The starting design is a 121-residue nanobody that sits against a mostly helical surface of a Sel1 repeat family protein from a Gammaproteobacteria bacterium. All structures and binding effects described here are computed, not measured.

Target sequence: MSAVAAPEQQVTVDLAGLQRNAQAGDRMAQYNLGVLCETGRHGVPMDKAEAVRWYRKSAEQGYENAQYNLGVLYLRGEGVEENREAALHWLGLAADQLNPAAISALEKLGVQKPDPDGE

Starting nanobody: QVQLQESGGGLVQAGGSLRLSCAASGRTSSTKFMGWFRQAPGTEREFVAAILLRDGKTYYADSVKGRFTISIDKAKNTVYLQMNSLKPEDTAVYYCAAYDRRTPTDFRFYWGQGTQVTVSS

Here is the predicted structure of the unmutated complex.
Amino acid sequence: MSAVAAPEQQVTVDLAGLQRNAQAGDRMAQYNLGVLCETGRHGVPMDKAEAVRWYRKSAEQGYENAQYNLGVLYLRGEGVEENREAALHWLGLAADQLNPAAISALEKLGVQKPDPDGE
Amino acid sequence: QVQLQESGGGLVQAGGSLRLSCAASGRTSSTKFMGWFRQAPGTEREFVAAILLRDGKTYYADSVKGRFTISIDKAKNTVYLQMNSLKPEDTAVYYCAAYDRRTPTDFRFYWGQGTQVTVSS
């Protein structure tokens, strides 16, 4: 259910290079490594707690896809304890950057509330 | 309290163009973006396009990219959606939306009443 996943069978991933770039602070590399940890692809064991750690580093640098994915993980309690307030924080930051999945997620969460127009 | 009024919908032949307008009132500094959603019968409402009020950054759904253009006239507090190369699958009620967020958990979507766009083949 992540917004982005690497193609599984037709792409060779330079995992060592990805890890090096993520450790050096490259927010796209951090996001991509988080996706691999979340999905357990390309020889990376699935570890959603590790995915949360990488997504947070990327999200804190303003990477909207990581903000979206981190928000979803908080909403579902996957790899981190479920926390609706944290989910709304990260989804809101992604939506503030016009991330379309985050916009759609917030719109649906808003529909679960009474209509503010009083209809 | 944000109030939104759409106009400009109608019936058009495939390949044609329409321009939707959304006049806004009551926007505050917490309004982050305005945009358009649409809903065809039997489907969920879907995102179409949005524009950030702070810097004018735009984003488009893949299904409309290259054919639709969102813009804003800040002096008139009006957002536009120019829809070119219309297809029958663009047929829907189009809703203007404004998104407010004051704090991480204090967010709200405001919606207009919708304007019908019908694209005939």

Numbering is sequential along each chain. The binder's Phe33 (CDR1) and Leu52, Lys57 and Tyr59 (CDR2) surround target Leu98. CDR3 lies along target residues Glu85 to Gly110, while the framework's Glu44 and Arg45 form salt bridges with target Lys108 and Glu107, respectively. Each mutant is built on the working design, the best so far.

## Mutant 1: L52H and R101Y

Leu52 rests on target Leu98, while Arg101 in CDR3 touches target Gly92 and pairs with Asp96. I'd call these changes a heavy loser for predicted binding, and they are dropped. The mutant cannot be placed reliably on the target, so contacts offer no explanation.

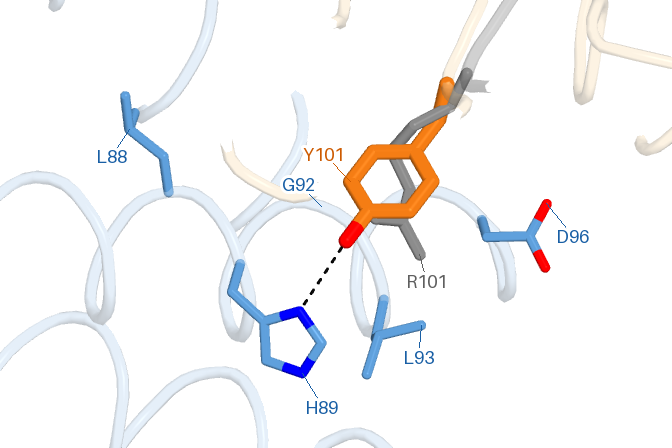
R101Y near target Gly92 and Asp96, with the old side chain gray, the new one orange and target residues blue. In every panel, a dashed line is a polar contact in that particular model; some don't hold up in repeat predictions, and the text doesn't count them.

## Mutant 2: L52T and Y59R

Both original residues touch target Leu98, and Tyr59 also meets target Pro100. Basically, the pair pushes predicted binding sharply upward, and both are kept. Thr52 stays against target Leu98. Arg59 preserves the tyrosine's packing while adding a salt bridge to target Glu64 and hydrogen bonds to the target backbone at Gln97 and Leu98. These probably outweigh a backbone bond lost by binder Lys57, though neither change is tested alone.

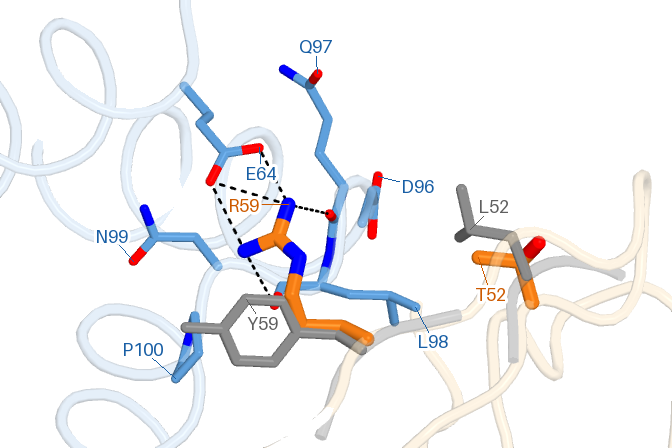
Y59R and L52T near target Glu64, Gln97, Leu98 and Pro100.

## Mutant 3: Y99N and P104Q

In CDR3, Tyr99 leans on target Leu106 and Pro104 on target His89. In this binder, the changes reduce predicted binding and are discarded. Gln104 gains a hydrogen bond to target His89, but Asn99 hardly reaches the target, so lost aromatic packing may outweigh the gain.

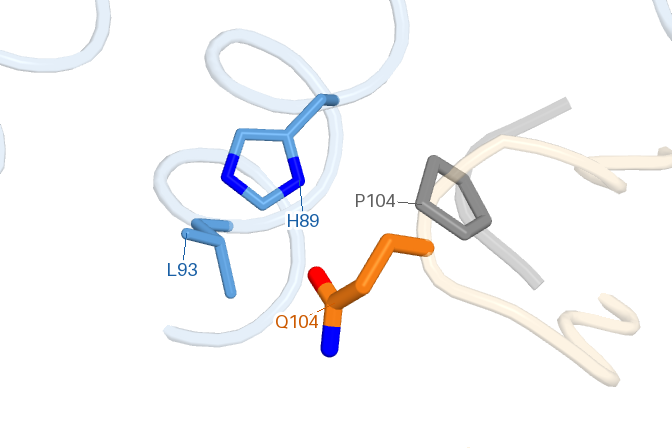
P104Q beside target His89 and Leu93.

## Mutant 4: F33T and Y110P

Phe33 spans target Leu98 and Ile103, whereas Tyr110 in CDR3 only grazes target Asp115. When these changes enter the working design, predicted binding declines steeply, and neither stays. Thr33 no longer reaches target Ile103, and Pro110 makes no lasting contact. Thinner hydrophobic cover or a loop strained by proline could be responsible.

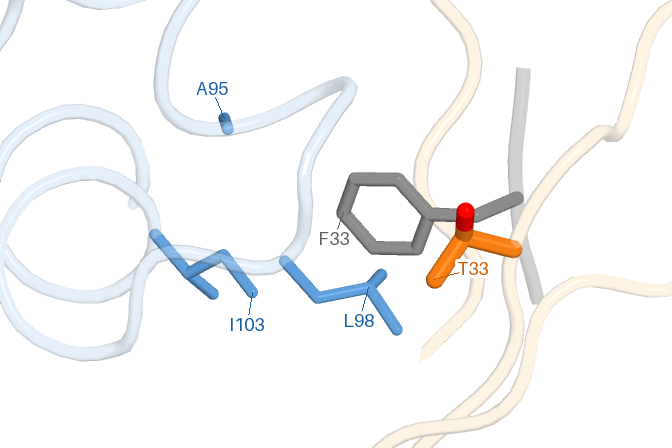
F33T near target Ala95, Leu98 and Ile103.

## Mutant 5: A50H and F107Y

Ala50 in CDR2 touches target Leu98, and Phe107 in CDR3 lies against target Leu88, Leu106 and Val111. I'd call this pair a loser for predicted binding, and it is set aside. Tyr107 hydrogen-bonds to the target backbone at Leu106 and Gly110. His50 reaches target Ile103, but the framework's Phe37 and Phe47 lose that contact, which suggests crowding.

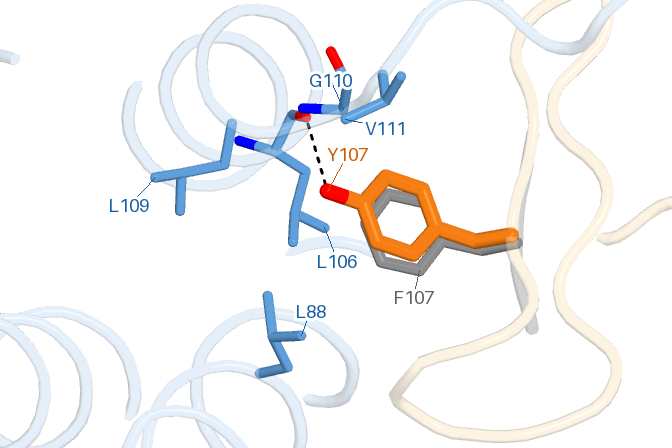
F107Y among target Leu88, Leu106, Gly110 and Val111.

## Mutant 6: F33L and R101Y

Phe33 covers target Leu98 and Ile103, and Arg101 pairs with target Asp96. The changes push modelled binding far downward and are rejected. Leu33 retains only target Leu98, and Tyr101 finds no stable partner. The lost packing and lost salt bridge plausibly both matter.

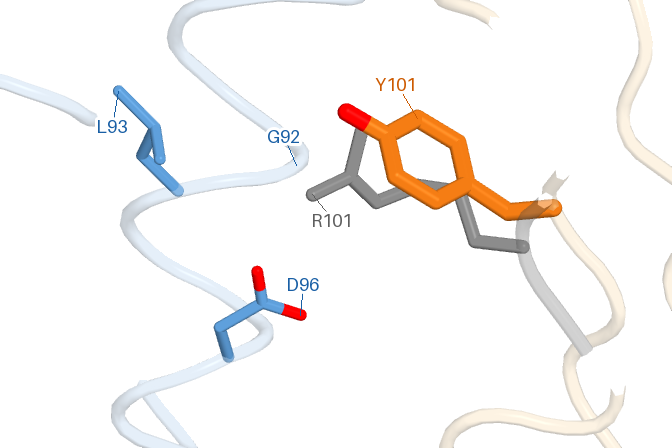
R101Y beside target Gly92, Leu93 and Asp96.

## Mutant 7: R59Y and F107Y

Arg59 bonds to target Glu64, Gln97 and Leu98, while Phe107 meets target Leu88, Leu106 and Val111. In this binder, the pair reduces expected binding and is not retained. Tyr107 again bonds to the target backbone, but Tyr59 offers only packing, so its missing polar links are a likely cost.

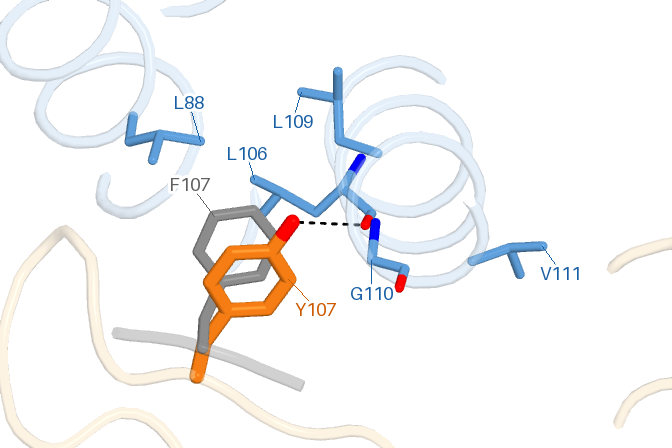
F107Y near target Leu88, Leu106 and Gly110.

## Mutant 8: D106S and F109Y

In CDR3, Asp106 has no lasting contact, and Phe109 rests on target Ile103, Leu106 and Glu107. When both changes are introduced, predicted binding improves, and they join the working design. Tyr109 hydrogen-bonds to the backbone of target Ile103, and Ser106 brushes target Asp115 and Asp117. The new bond may help, as may removing a negative charge near those acidic residues.

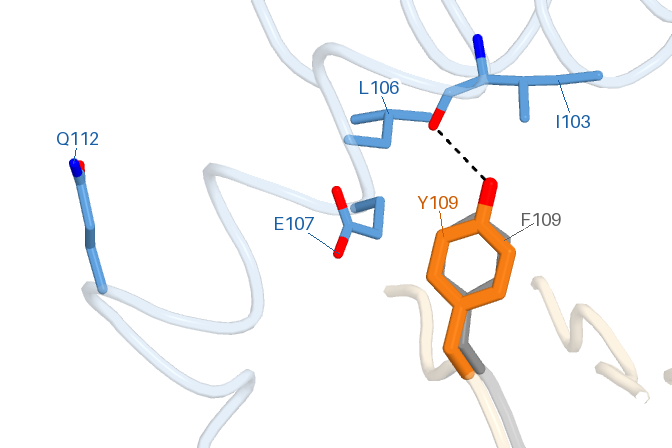
F109Y beside target Ile103, Leu106 and Glu107.

## Mutant 9: R59Y and P104S

Arg59 holds target Glu64, Gln97 and Leu98, while Pro104 now only skims target Leu88 and His89. I'd call this mutant a major loser for computed binding, and it is dropped. Ser104 settles against target His89, but Tyr59 again lacks polar links, and binder Phe107 loses its backbone bond to target Asp115. Both ends of the interface appear to loosen.

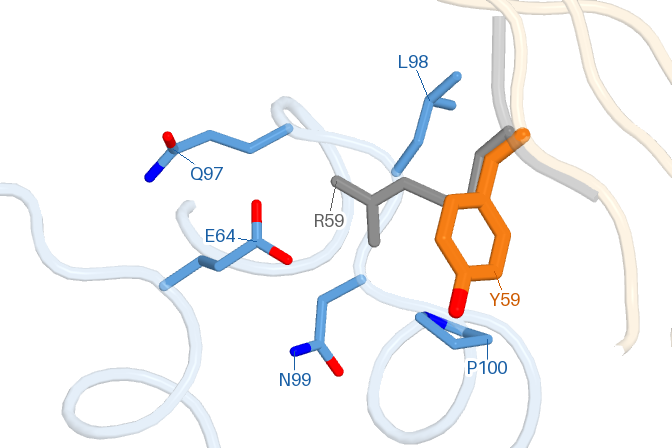
R59Y near target Glu64, Gln97 and Leu98.

## Mutant 10: P104L and F107Y

Pro104 lightly touches target Leu88 and His89, and Phe107 sits among target Leu88, Leu106, Leu109 and Gly110. Basically, the pair moves predicted binding nowhere, so the working design stands. Leu104 meets target His89, while Tyr107 trades much of the packing for hydrogen bonds to the target backbone. Gains and losses seem to cancel.

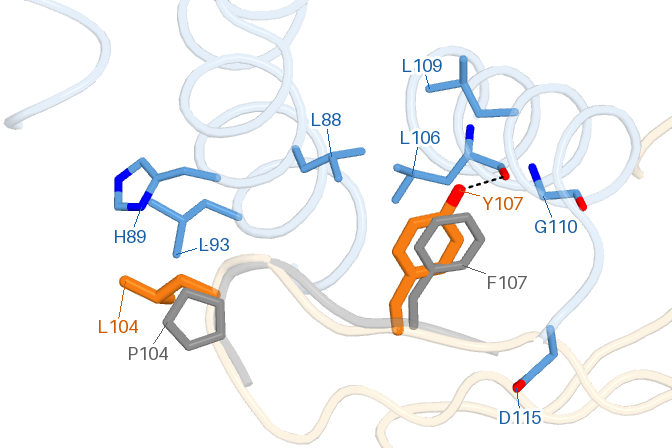
F107Y and P104L near target His89, Leu106 and Gly110.

## Mutant 11: R101D and T105H

Arg101 forms its salt bridge with target Asp96, and Thr105 in CDR3 touches target Glu85. In this binder, the changes greatly reduce predicted binding and are discarded. Asp101 places a negative charge beside target Asp96, probably turning attraction into repulsion, and His105 makes only glancing contact.

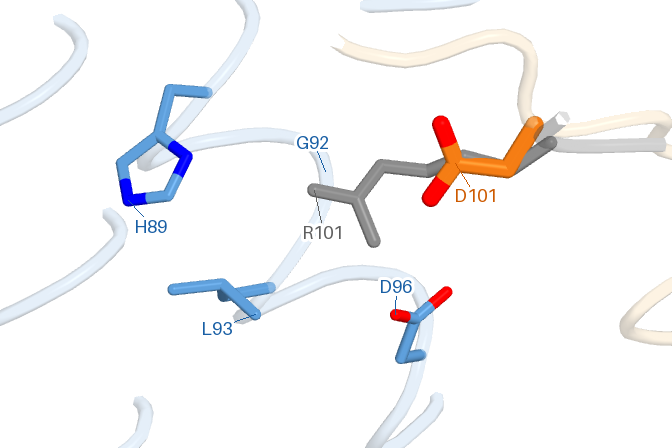
R101D beside target Gly92 and Asp96.

## Mutant 12: T52P and R101P

Thr52 contacts target Leu98, and Arg101 engages target Gly92 and Asp96. When the prolines are introduced, modelled binding declines sharply, and neither is kept. Pro52 still touches target Leu98, but Pro101 scarcely reaches target Asp96. The missing salt bridge is a likely cause, perhaps compounded by proline's constraint on the backbone.

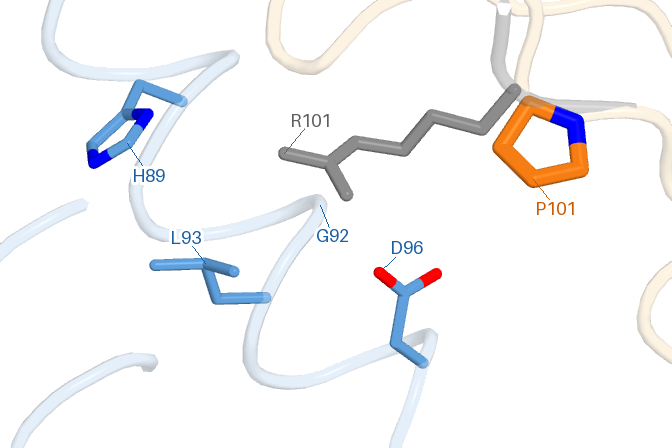
R101P near target Gly92 and Asp96.

## Mutant 13: R59N and F107L

Arg59 links to target Glu64, Gln97 and Leu98, while Phe107 nestles against target Leu88, Leu106, Leu109 and Gly110. I'd call the pair neutral for predicted binding, and it is not adopted. Asn59 keeps the backbone bond to target Leu98, and Leu107 still meets target Leu88 and Leu106. The salt bridge to target Glu64 may therefore be dispensable, although new CDR3 contacts with target His89 and Gly92 could be compensating.

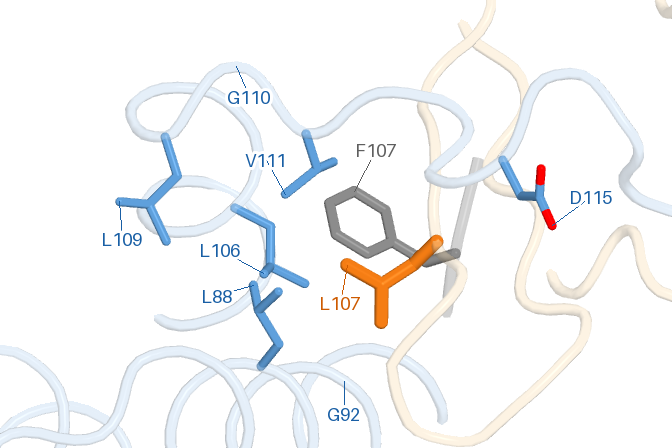
F107L among target Leu88, Leu106 and Leu109.

## Mutant 14: F33M and F107M

Phe33 covers target Ala95, Leu98 and Ile103, and Phe107 occupies the patch around target Leu88 and Leu106. The methionines push predicted binding steeply downward and are rejected. Met33 loses target Ala95, and Met107 holds only target Leu106. Flexible chains may fill these surfaces less well than rings.

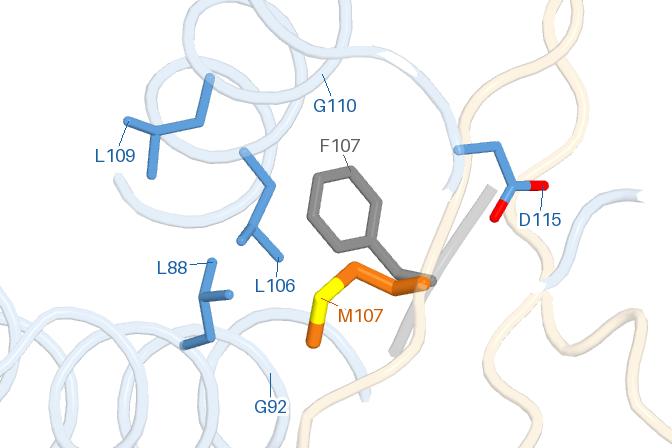
F107M near target Leu88, Leu106 and Gly110.

## Mutant 15: Y99M and F107W

Tyr99 lies against target Ala95 and Leu106, and Phe107 shares that leucine. In this binder, the changes reduce computed binding and are set aside. Trp107 preserves the phenylalanine's packing and bonds to the backbone of target Leu106, but Met99 merely grazes target Asp96. As in mutant 3, losing the tyrosine's packing is a plausible cause.

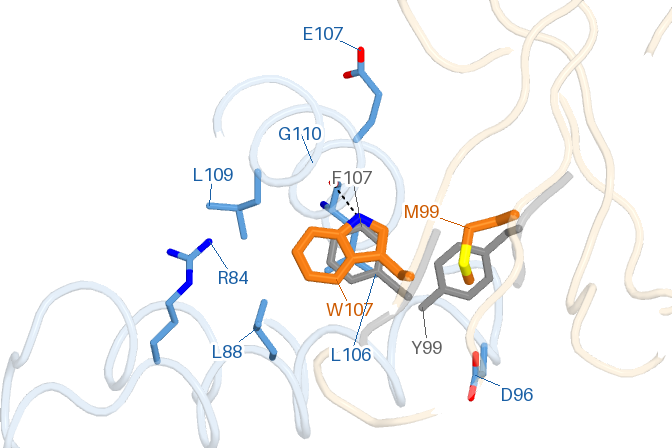
F107W and Y99M near target Leu88, Asp96 and Leu106.

## Mutant 16: T52R and F107Y

Thr52 touches only target Leu98, while Phe107 rests on target Leu88, Leu106, Leu109 and Gly110. When this pair enters the working design, predicted binding improves, and both changes stay. Arg52 keeps the packing and adds a hydrogen bond to the backbone of target Asp96. Tyr107 bonds to the target backbone at Leu106 and Gly110. Since earlier mutants with F107Y bring no gain, Arg52 may make the difference, but it is never tested alone.

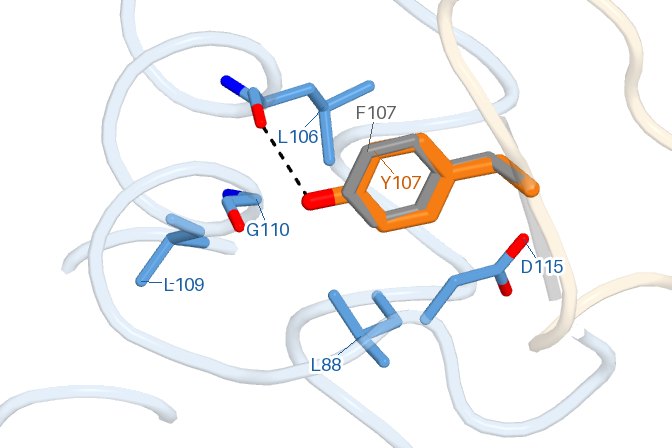
F107Y beside target Leu106, Gly110 and Asp115.

## Mutant 17: A50S and K57L

Ala50 and Lys57 both touch target Leu98, and the lysine now bonds again to the backbone of target Gln97. I'd call these changes a loser for predicted binding, and they are dropped. Both new residues still meet target Leu98, but leucine's side chain cannot hydrogen-bond, and binder Arg59 slips off target Pro100. Either loss could explain the decline.

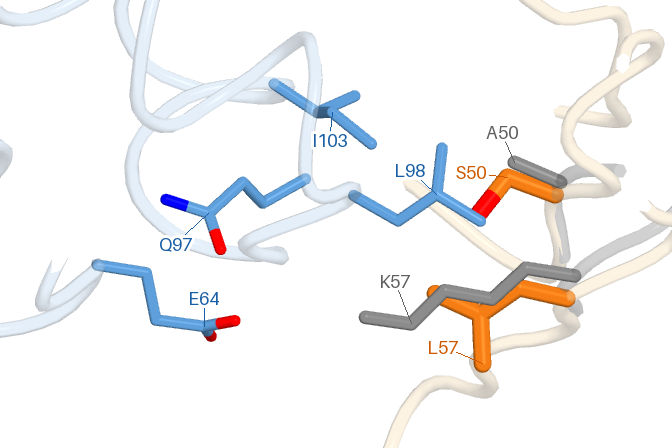
K57L and A50S near target Gln97 and Leu98.

## The resulting design

The best design overall is mutant 16, which is predicted to bind far better than the start and differs from it by L52R, Y59R, D106S, F107Y and F109Y. Its interface is modelled with confidence.

Final sequence: QVQLQESGGGLVQAGGSLRLSCAASGRTSSTKFMGWFRQAPGTEREFVAAIRLRDGKTRYADSVKGRFTISIDKAKNTVYLQMNSLKPEDTAVYYCAAYDRRTPTSYRYYWGQGTQVTVSS

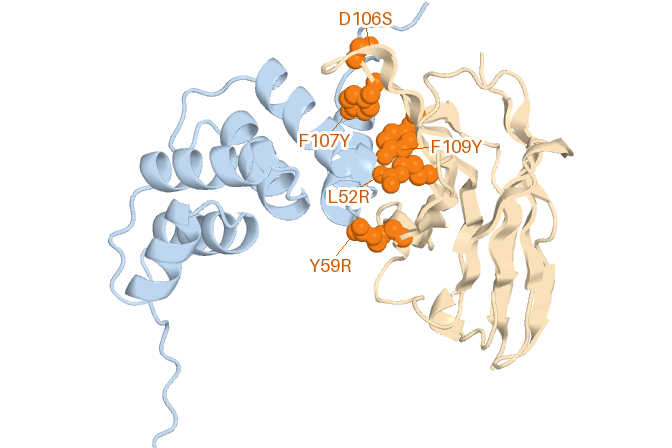
The final complex, with the target pale blue, the binder pale orange and side chains that differ from the start as orange spheres.

Because the changes come in pairs, preferences at single positions remain inferences. The predictions favor aromatic packing, with binder Phe33 over target Ala95, Leu98 and Ile103, and binder Tyr99 on target Leu106. They also favor positively charged Arg101 opposite target Asp96, as every mutant replacing it fares far worse.

Around these anchors, they favor side chains that hydrogen-bond to the target backbone: long, basic Arg52, Lys57 and Arg59 in CDR2, and Tyr107 and Tyr109 in CDR3, although position 107 tolerates some variety. They argue against trading away the binder's rings at 33 or 99, removing or reversing the charge at 101, restoring tyrosine at 59 and, more tentatively, enlarging Ala50 or making position 57 nonpolar.